Interviewer: A tyrosine sits on one of the target's helices, next to a leucine and a tryptophan. The protein is the ribosome silencing factor from Desulfurella, and its partner here is a 91-residue minibinder.

The target sequence: MNEILNILCEKKIENIKIIDMRRIQVLFDYFIIGTSNSLNQSLACIDELDKLNAINHVESDDKGDWILIDTGSTIVHLFSESKRKEIDLEYLWKDMPIETFKCK

The starting binder: MSEEDKELEEVIEKLKKVLKELKKAGDFMALMKILFVEAVVKKVKKGGIKSKQDLKLLKAAVKILEDFKGKDKKILESVVDILKKIIKEKQ

In silico complex, binder last:
């Protein structure tokens, strides 16, 4: 997980949150949520994660406004600012433990 | 139990069936999208549509289902119909 978070910080992903999903008995342990300002920024994250052999699957909408990166037990959600407000996973799962990750 | 409550219960049961199939297939990205939809529907069933954010989430769930590609598309079309009806009633 720390390697994933460090890559997101290196690529200037904003407002990184970690949602602990273990309480609701899904296949995934954690969601990492971050705001990406461009498709190029998101692709740079994917490229670095791929170099670590961390990626099982990547899915994106047509515009890159919501990109899902499956790293196994952790799912990384890269949103544009507007899509993040629309989907609002933090509101939906506000009863789960949520941590803010502060980049150095 | 209200008519809406029965419809939402039907939706949740259909989503559980789709989730079970997606877990067996190992389709994690589709699984995550359907988990989002299920969570939104459960929230609406439990507490109703209390805010504009609740309505926005329900609309986002419909959009995800409309764009869904896979063998469960027919089951999800009936879910879309029910959710659109509820959205229209609350606007």
């Amino acid at each position: 997980m720390n390697e994933i978070l460090n890559i997101l910080c290196e690529k200037k992903i904003e407002n990184i949150k970690i949602i602990d999903m273990r309480r609701i008995q899904v296949l995934f342990d954690y969601f990492i949520i971050g705001t990406s300002n461009s498709l190029n920024q998101s692709l740079a994250c994917i490229d670095e994660l791929d170099k670590l052999n961390a990626i099982n699957h990547v899915e994106s909408d047509d515009k890159g406004d919501w990109i899902l990166i499956d790293t196994g037990s952790t799912i990384v959600h890269l949103f544009s600012e507007s899509k993040r407000k629309e989907i609002d996973l933090e509101y939906l799962w506000k009863d789960m433990p949520i941590e803010t990750f502060k980049c150095k | 139990m209200s008519e809406e409550d029965k419809e939402l219960e039907e939706v949740i049961e259909k989503l559980k069936k789709v989730l079970k199939e997606l877990k067996k297939a190992g389709d994690f990205m589709a699984l995550m999208k359907i988990l989002f939809v299920e969570a939104v529907v459960k929230k609406v069933k439990k507490g109703g549509i209390k805010s504009k954010q609740d309505l926005k989430l329900l609309k986002a769930a419909v959009k995800i289902l409309e764009d869904f590609k896979g063998k469960d598309k027919k089951i999800l079309e009936s879910v879309v119909d029910i959710l659109k009806k509820i959205i229209k009633e609350k606007q």

How do they meet?

Designer: That tyrosine, Y91, hydrogen-bonds with the binder's K43, Q53 and D54. The binder's second helix runs from the target's L92 and W93 across strands bearing E59 and L68, and its third helix lies beside Y91. All structures and all gains or losses in binding discussed here are computed predictions, with no measurement to confirm them.

Interviewer: What happens with K43R in the second helix and Q53Y in the third?

Designer: The variant underperforms the start in silico by a wide margin. Besides their bonds to Y91, the old residues offer hydrogen bonds from Q53 to the target's D88 and K85 backbone. Bulkier replacements may disrupt this polar network, but no reliable pose emerges, and neither substitution can be singled out.

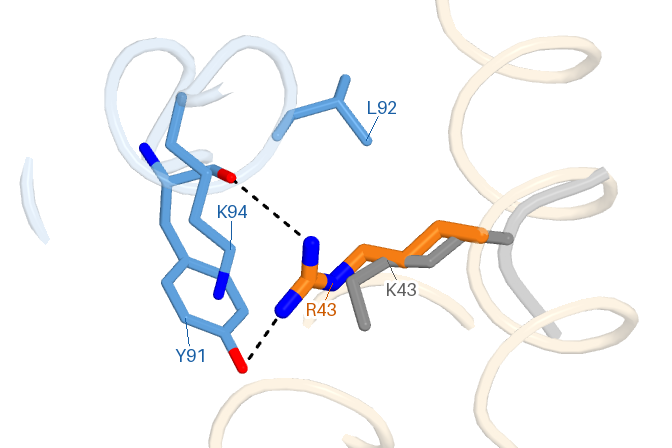
Binder substitution K43R near target Y91, L92 and K94, with the old side chain gray, the new one orange and the target blue. Each close-up shows one of several predicted models, with close polar atoms joined by dashes; the text counts only contacts that most of the models share.

Interviewer: And M32I, in the second helix?

Designer: It is level by the score, so the starting design stays. Methionine reaches the target's F28, F31, L68 and H77, while the shorter, branched isoleucine touches F28 and I75. The binder's M29 also picks up target D70. One set of contacts apparently compensates for another.

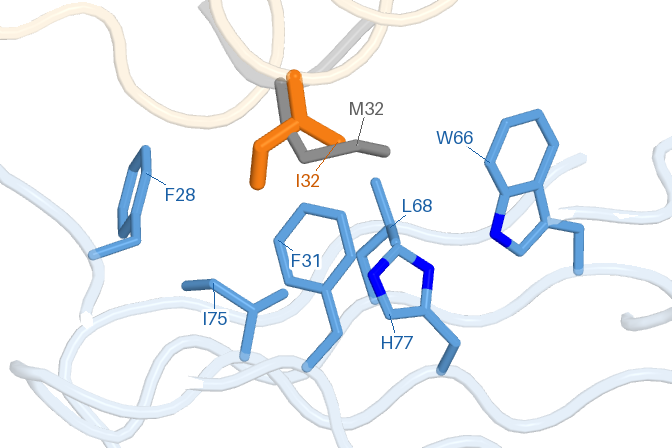
Binder M32I among target F28, F31, L68, I75 and H77.

Interviewer: How about A39G, further along that helix?

Designer: The calculation favors it, and it becomes the best design so far. Alanine rests against the target's L92 and W93, which glycine only grazes. Elsewhere, the binder's F28 backbone gains a hydrogen bond to target E59, and its M29 and K33 reach W66. Removing the methyl may let the helix settle differently, outweighing glycine's usual cost to helix stability.

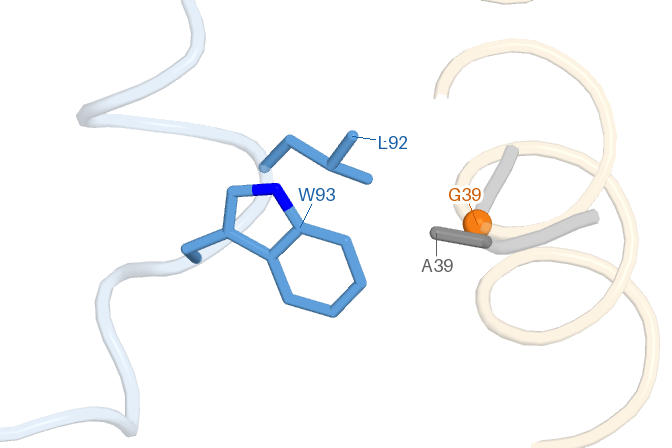
Binder A39G opposite target L92 and W93.

Interviewer: With G39 in place, what does K43N do?

Designer: It ties in silico and is not kept. Lysine now lies against the target's Y91 and L92, close to the similarly charged K94. Asparagine merely brushes L92, and the salt bridge from binder K69 to target D62 disappears. Relief from charge repulsion may offset those losses.

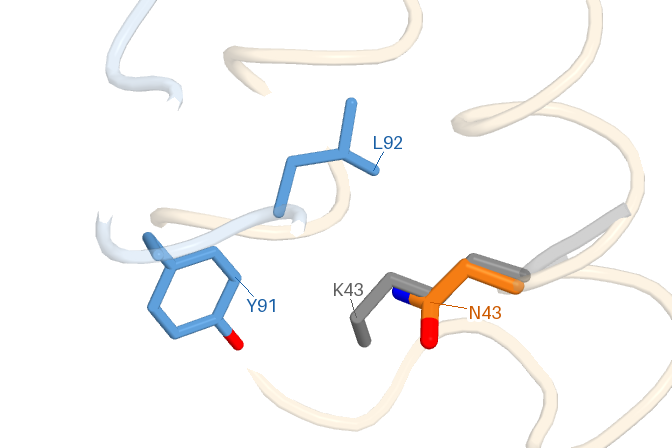
Binder K43N beside target Y91 and L92.

Interviewer: What about L57M, in the third helix?

Designer: That one is inferior by the score. Both side chains contact the target's Y91 and L92, so the local partners don't explain it. The binder does lose two salt bridges, K63 to target E86 and K69 to D62. Flexible methionine may seat this helix less precisely than leucine.

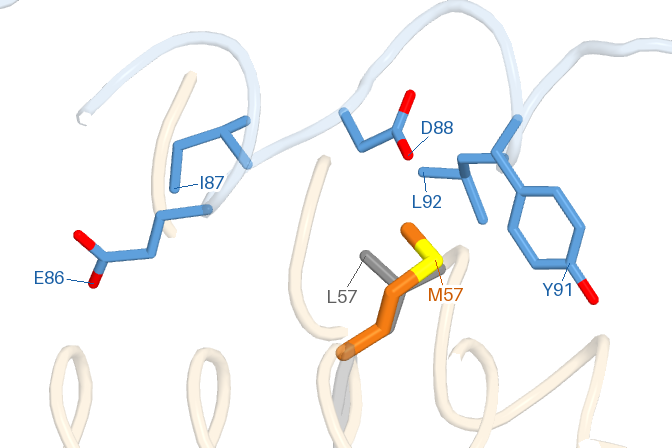
Binder L57M near target I87, Y91 and L92.

Interviewer: And L57H together with K69F, in a loop?

Designer: The pair is strongly disfavored by the calculation. Histidine keeps the target's Y91 and L92 and hydrogen-bonds to its I87 backbone, but phenylalanine finds no lasting partner in place of D62. Although binder Q53 gains packing on D88, M29 loses W66 and K63 loses E86. A polar ring may suit leucine's greasy spot poorly, though both substitutions could contribute.

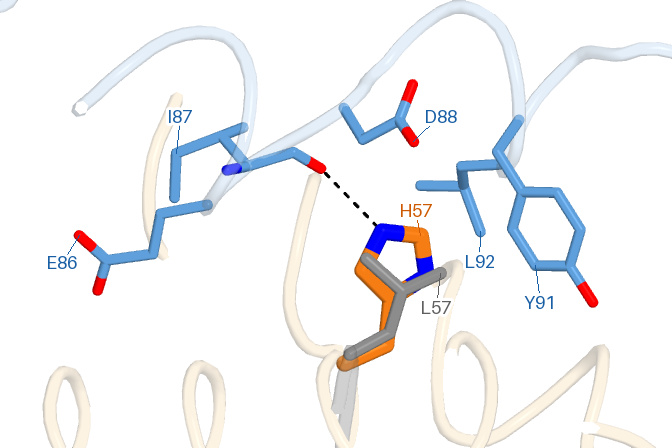
Binder L57H near target I87, Y91 and L92.

Interviewer: How does K43R fare alone?

Designer: It underperforms the best design so far in silico. Arginine keeps the target's L92 but gives up Y91, and binder M29 slips off W66. Unlike asparagine, it leaves a positive charge near target K94, so it plausibly sacrifices packing without easing repulsion.

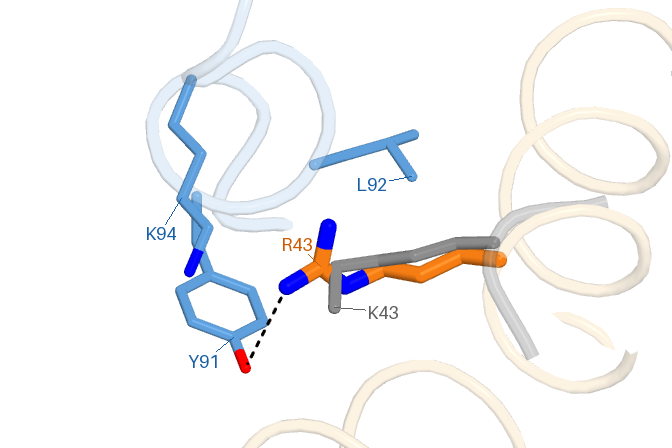
Binder K43R with target Y91, L92 and K94.

Interviewer: What comes of F28N and M29S, at the start of the second helix?

Designer: By the score, the variant is far inferior. The old pair covers the target's E59, S60, W66, L68, D70 and I75. In a shifted pose, asparagine hydrogen-bonds to D70 and the G72 backbone, and serine to E59, but neither covers L68 or W66. The new polar bonds probably cannot repay the lost nonpolar burial.

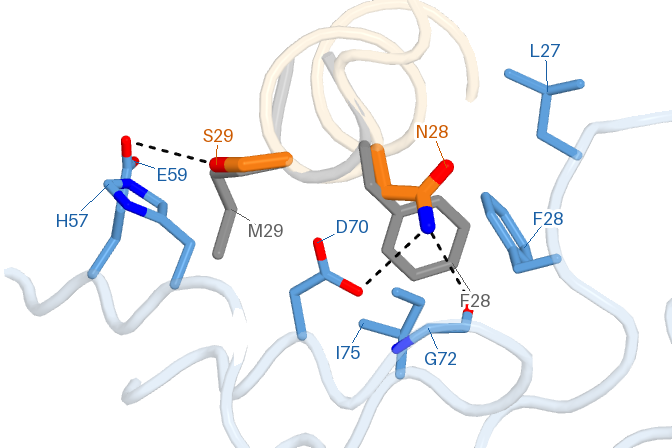
Binder F28N and M29S near target E59, D70, G72 and I75, with the old binder laid onto the new pose.

Interviewer: And M29N with K63N, in the third helix?

Designer: The calculation heavily disfavors them, and no dependable pose remains. Binder M29 had spanned the target's E59, S60, W66 and L68, while K63 paired with E86. Asparagine has neither methionine's oily length nor lysine's charge, so either loss could matter.

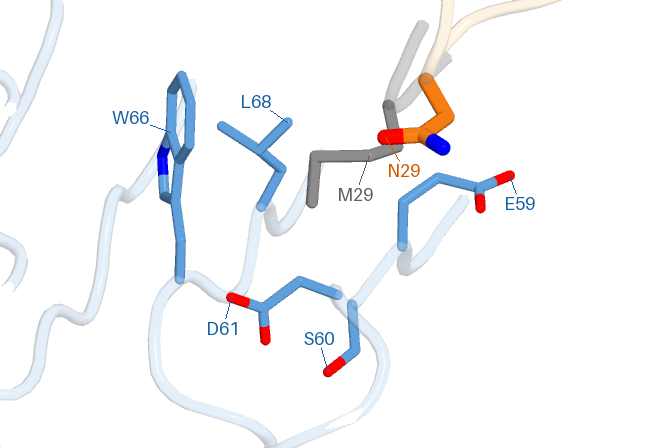
Binder M29N near target E59, S60, W66 and L68.

Interviewer: What about M29V with L57I?

Designer: This variant underperforms badly in silico. Valine touches the target's H57, E59 and L68 but misses S60 and W66, and isoleucine holds Y91 without L92. Binder K33 trades W66 for a salt bridge to E59, and the binder's F28 loses its backbone bond. Both replacements are nonpolar but branch near the backbone, suggesting that shape and reach matter too.

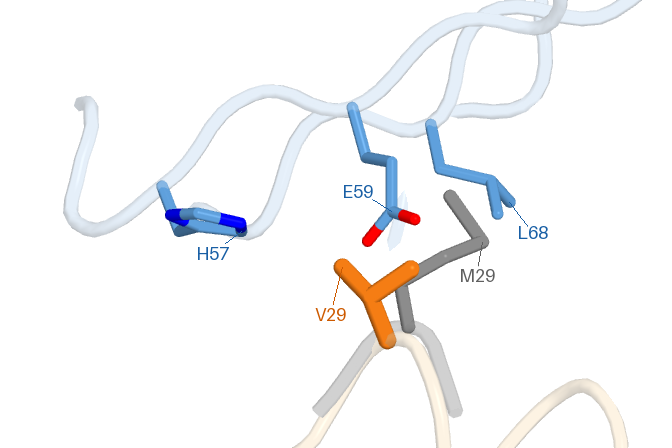
Binder M29V near target H57, E59 and L68, with the old binder laid onto the new pose.

Interviewer: How do F36L and G39I, a helical turn apart, turn out?

Designer: They are much inferior by the score, with no trustworthy pose. Binder F36 had nestled against the target's I87, L89 and L92. Leucine may underfill that space, or isoleucine may crowd L92 and W93, where even alanine trails glycine. The variant cannot separate those possibilities.

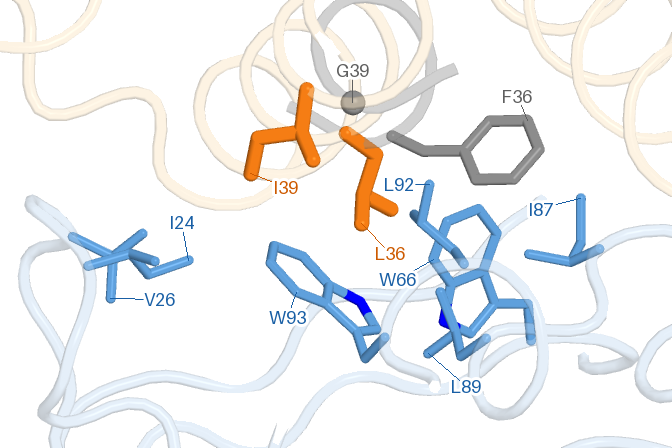
Binder F36L and G39I near target I87, L89, L92 and W93.

Interviewer: And the loop substitution K69R?

Designer: The calculation has no real preference, so lysine stays. Arginine keeps the charge but hardly reaches the target's D62. That salt bridge seems to contribute little, as is common for exposed ion pairs.

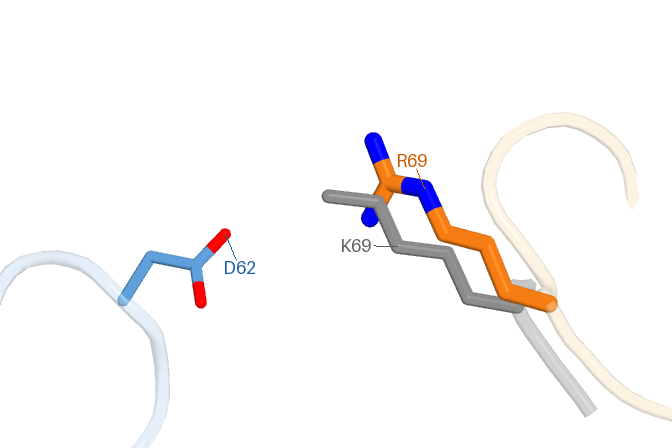
Binder K69R beside target D62.

Interviewer: What does L35F do, midway along the second helix?

Designer: It outperforms in silico, joining G39 in the best design so far. Leucine contacts only the target's F28, whereas phenylalanine adds M21, I24, Q25, F31 and W93. The broad ring appears to fill a mostly hydrophobic pocket, and the gain comes despite binder K69 losing its salt bridge.

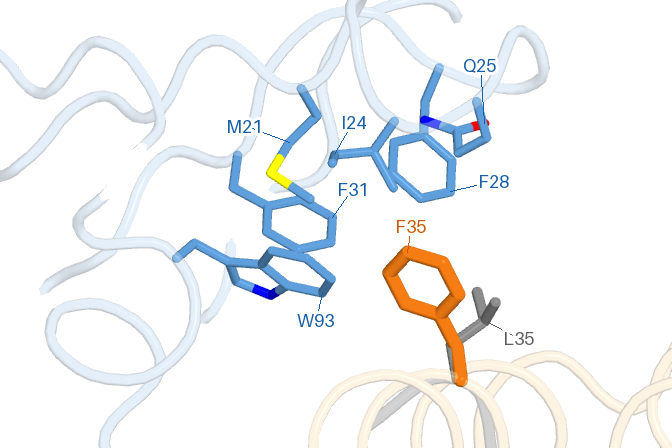
Binder L35F among target M21, I24, Q25, F28, F31 and W93.

Interviewer: And M32G on that background?

Designer: It is sharply disfavored by the calculation. Methionine lies against the target's F28, F31 and L68, while glycine only skims E59 and L68. The binder's own F28 also loses D70 and I75, and new contacts from its A30 and F36 don't compensate. Since isoleucine is tolerated here, the likely requirement is nonpolar bulk, whose removal leaves a cavity.

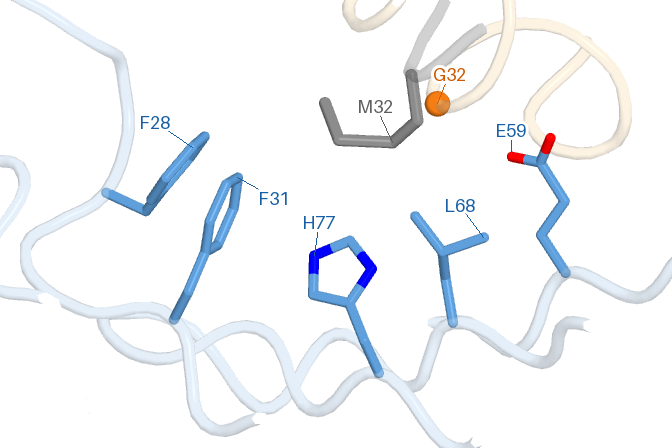
Binder M32G near target F28, F31, E59 and L68.

Interviewer: What about M29E paired with F36L?

Designer: They underperform severely in silico, and the pose is uncertain. Glutamate would bring negative charge to where methionine meets the target's E59 and L68, and leucine removes the ring facing I87, L89 and L92. Both are plausible liabilities, but neither is isolated.

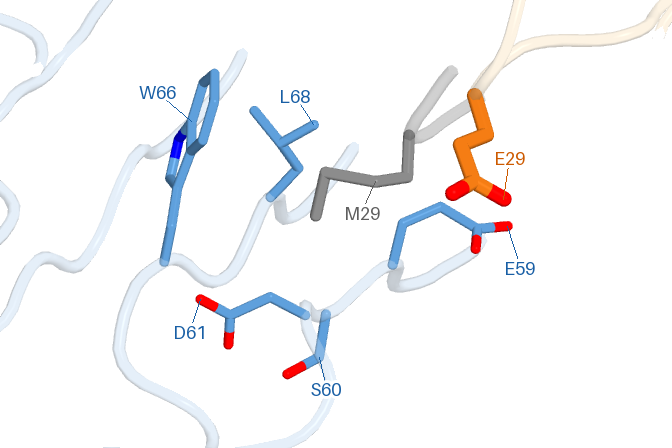
Binder M29E near target E59, S60, W66 and L68.

Interviewer: How about F28L with Q53R?

Designer: The variant is superior by the score, and both substitutions enter the best design so far. Leucine keeps the target's E59 and L68, swaps D70 and I75 for H57, and restores a backbone hydrogen bond to E59. Arginine stays against Y91 and turns glutamine's hydrogen bond with D88 into a salt bridge. Better fit, charge pairing or both may be responsible.

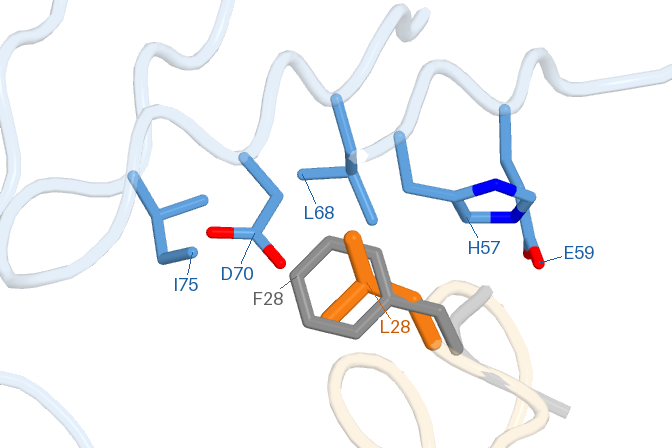
Binder F28L near target H57, E59, L68, D70 and I75.

Interviewer: And M29Q with K43V?

Designer: The calculation disfavors that combination by a large margin. Glutamine keeps the backbone bond to target E59 and adds a hydrogen bond to the S60 backbone, but abandons W66 and L68. Valine retains L92 and loses Y91. Given that position 43 tolerates asparagine, I suspect the lost methionine packing, though the pair cannot prove it.

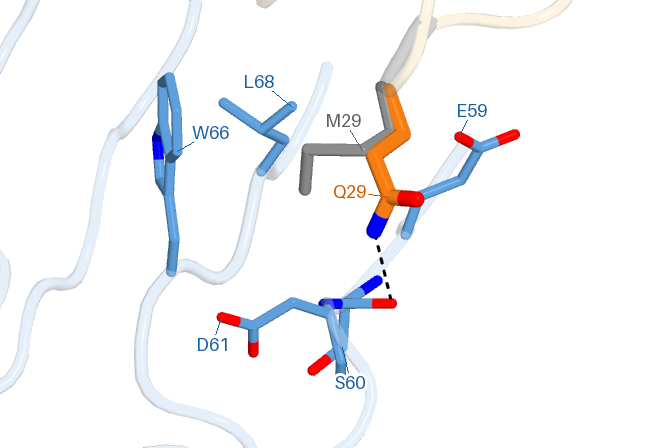
Binder M29Q near target E59, S60, W66 and L68.

Interviewer: What happens with K43Y and K46R, near the end of the second helix?

Designer: They come out about even in silico and are not adopted. Tyrosine keeps the target's L92 and hydrogen-bonds to Y91 and K94, while neither residue at 46 makes steady contact. Binder M32 gains I75, and F35 exchanges Q25 for V26. The extra bonds bring no apparent benefit, perhaps because water competes for them.

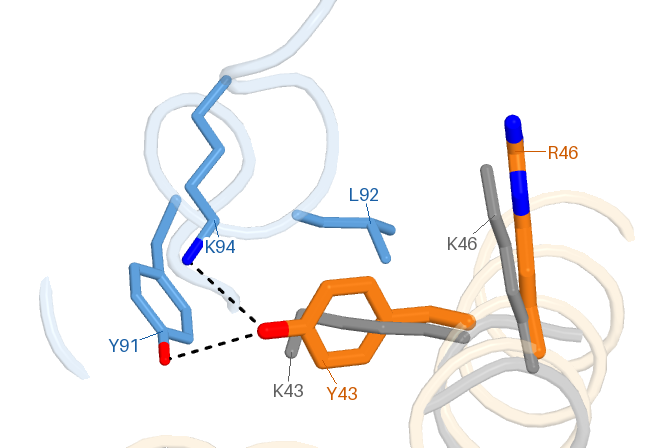
Binder K43Y and K46R near target Y91, L92 and K94.

Interviewer: Which design is best overall?

Designer: The one carrying F28L, L35F, A39G and Q53R. It far outperforms the start in silico, with a confidently predicted interface.

Its sequence: MSEEDKELEEVIEKLKKVLKELKKAGDLMALMKIFFVEGVVKKVKKGGIKSKRDLKLLKAAVKILEDFKGKDKKILESVVDILKKIIKEKQ

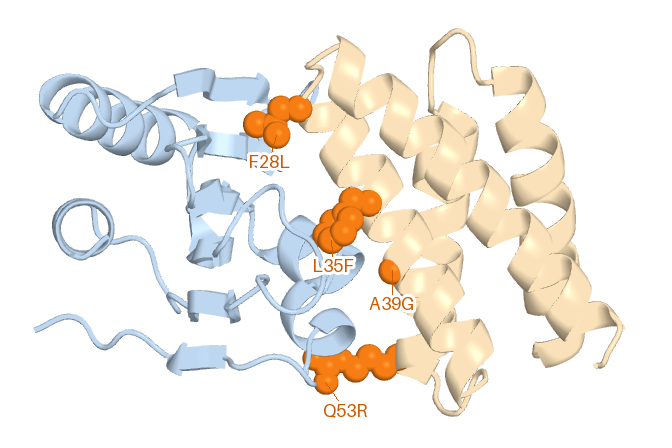
The final complex, with the target pale blue, the binder pale orange and the side chains that differ from the start as orange spheres.

Interviewer: So what does this target want from a binder?

Designer: The predictions favor a nonpolar face on the second helix, sized position by position. That means phenylalanine at 35 for the pocket around target F31 and W93, methionine or isoleucine at 32 against target F28, and glycine at 39 opposite L92 and W93. They also support keeping binder M29 across W66 and L68, and F36 against I87, L89 and L92, although those two are only ever replaced alongside other substitutions.

On the third helix, they favor leucine at 57 against the target's Y91 and L92. Arginine at 53, pairing with D88, is favored jointly with leucine at 28, whose backbone bonds to E59. Positions 43 and 69 are more forgiving, though arginine at 43 is disfavored. Above all, the predictions advise against emptying position 32 or trading buried nonpolar contacts for short or polar side chains, even when these offer new hydrogen bonds.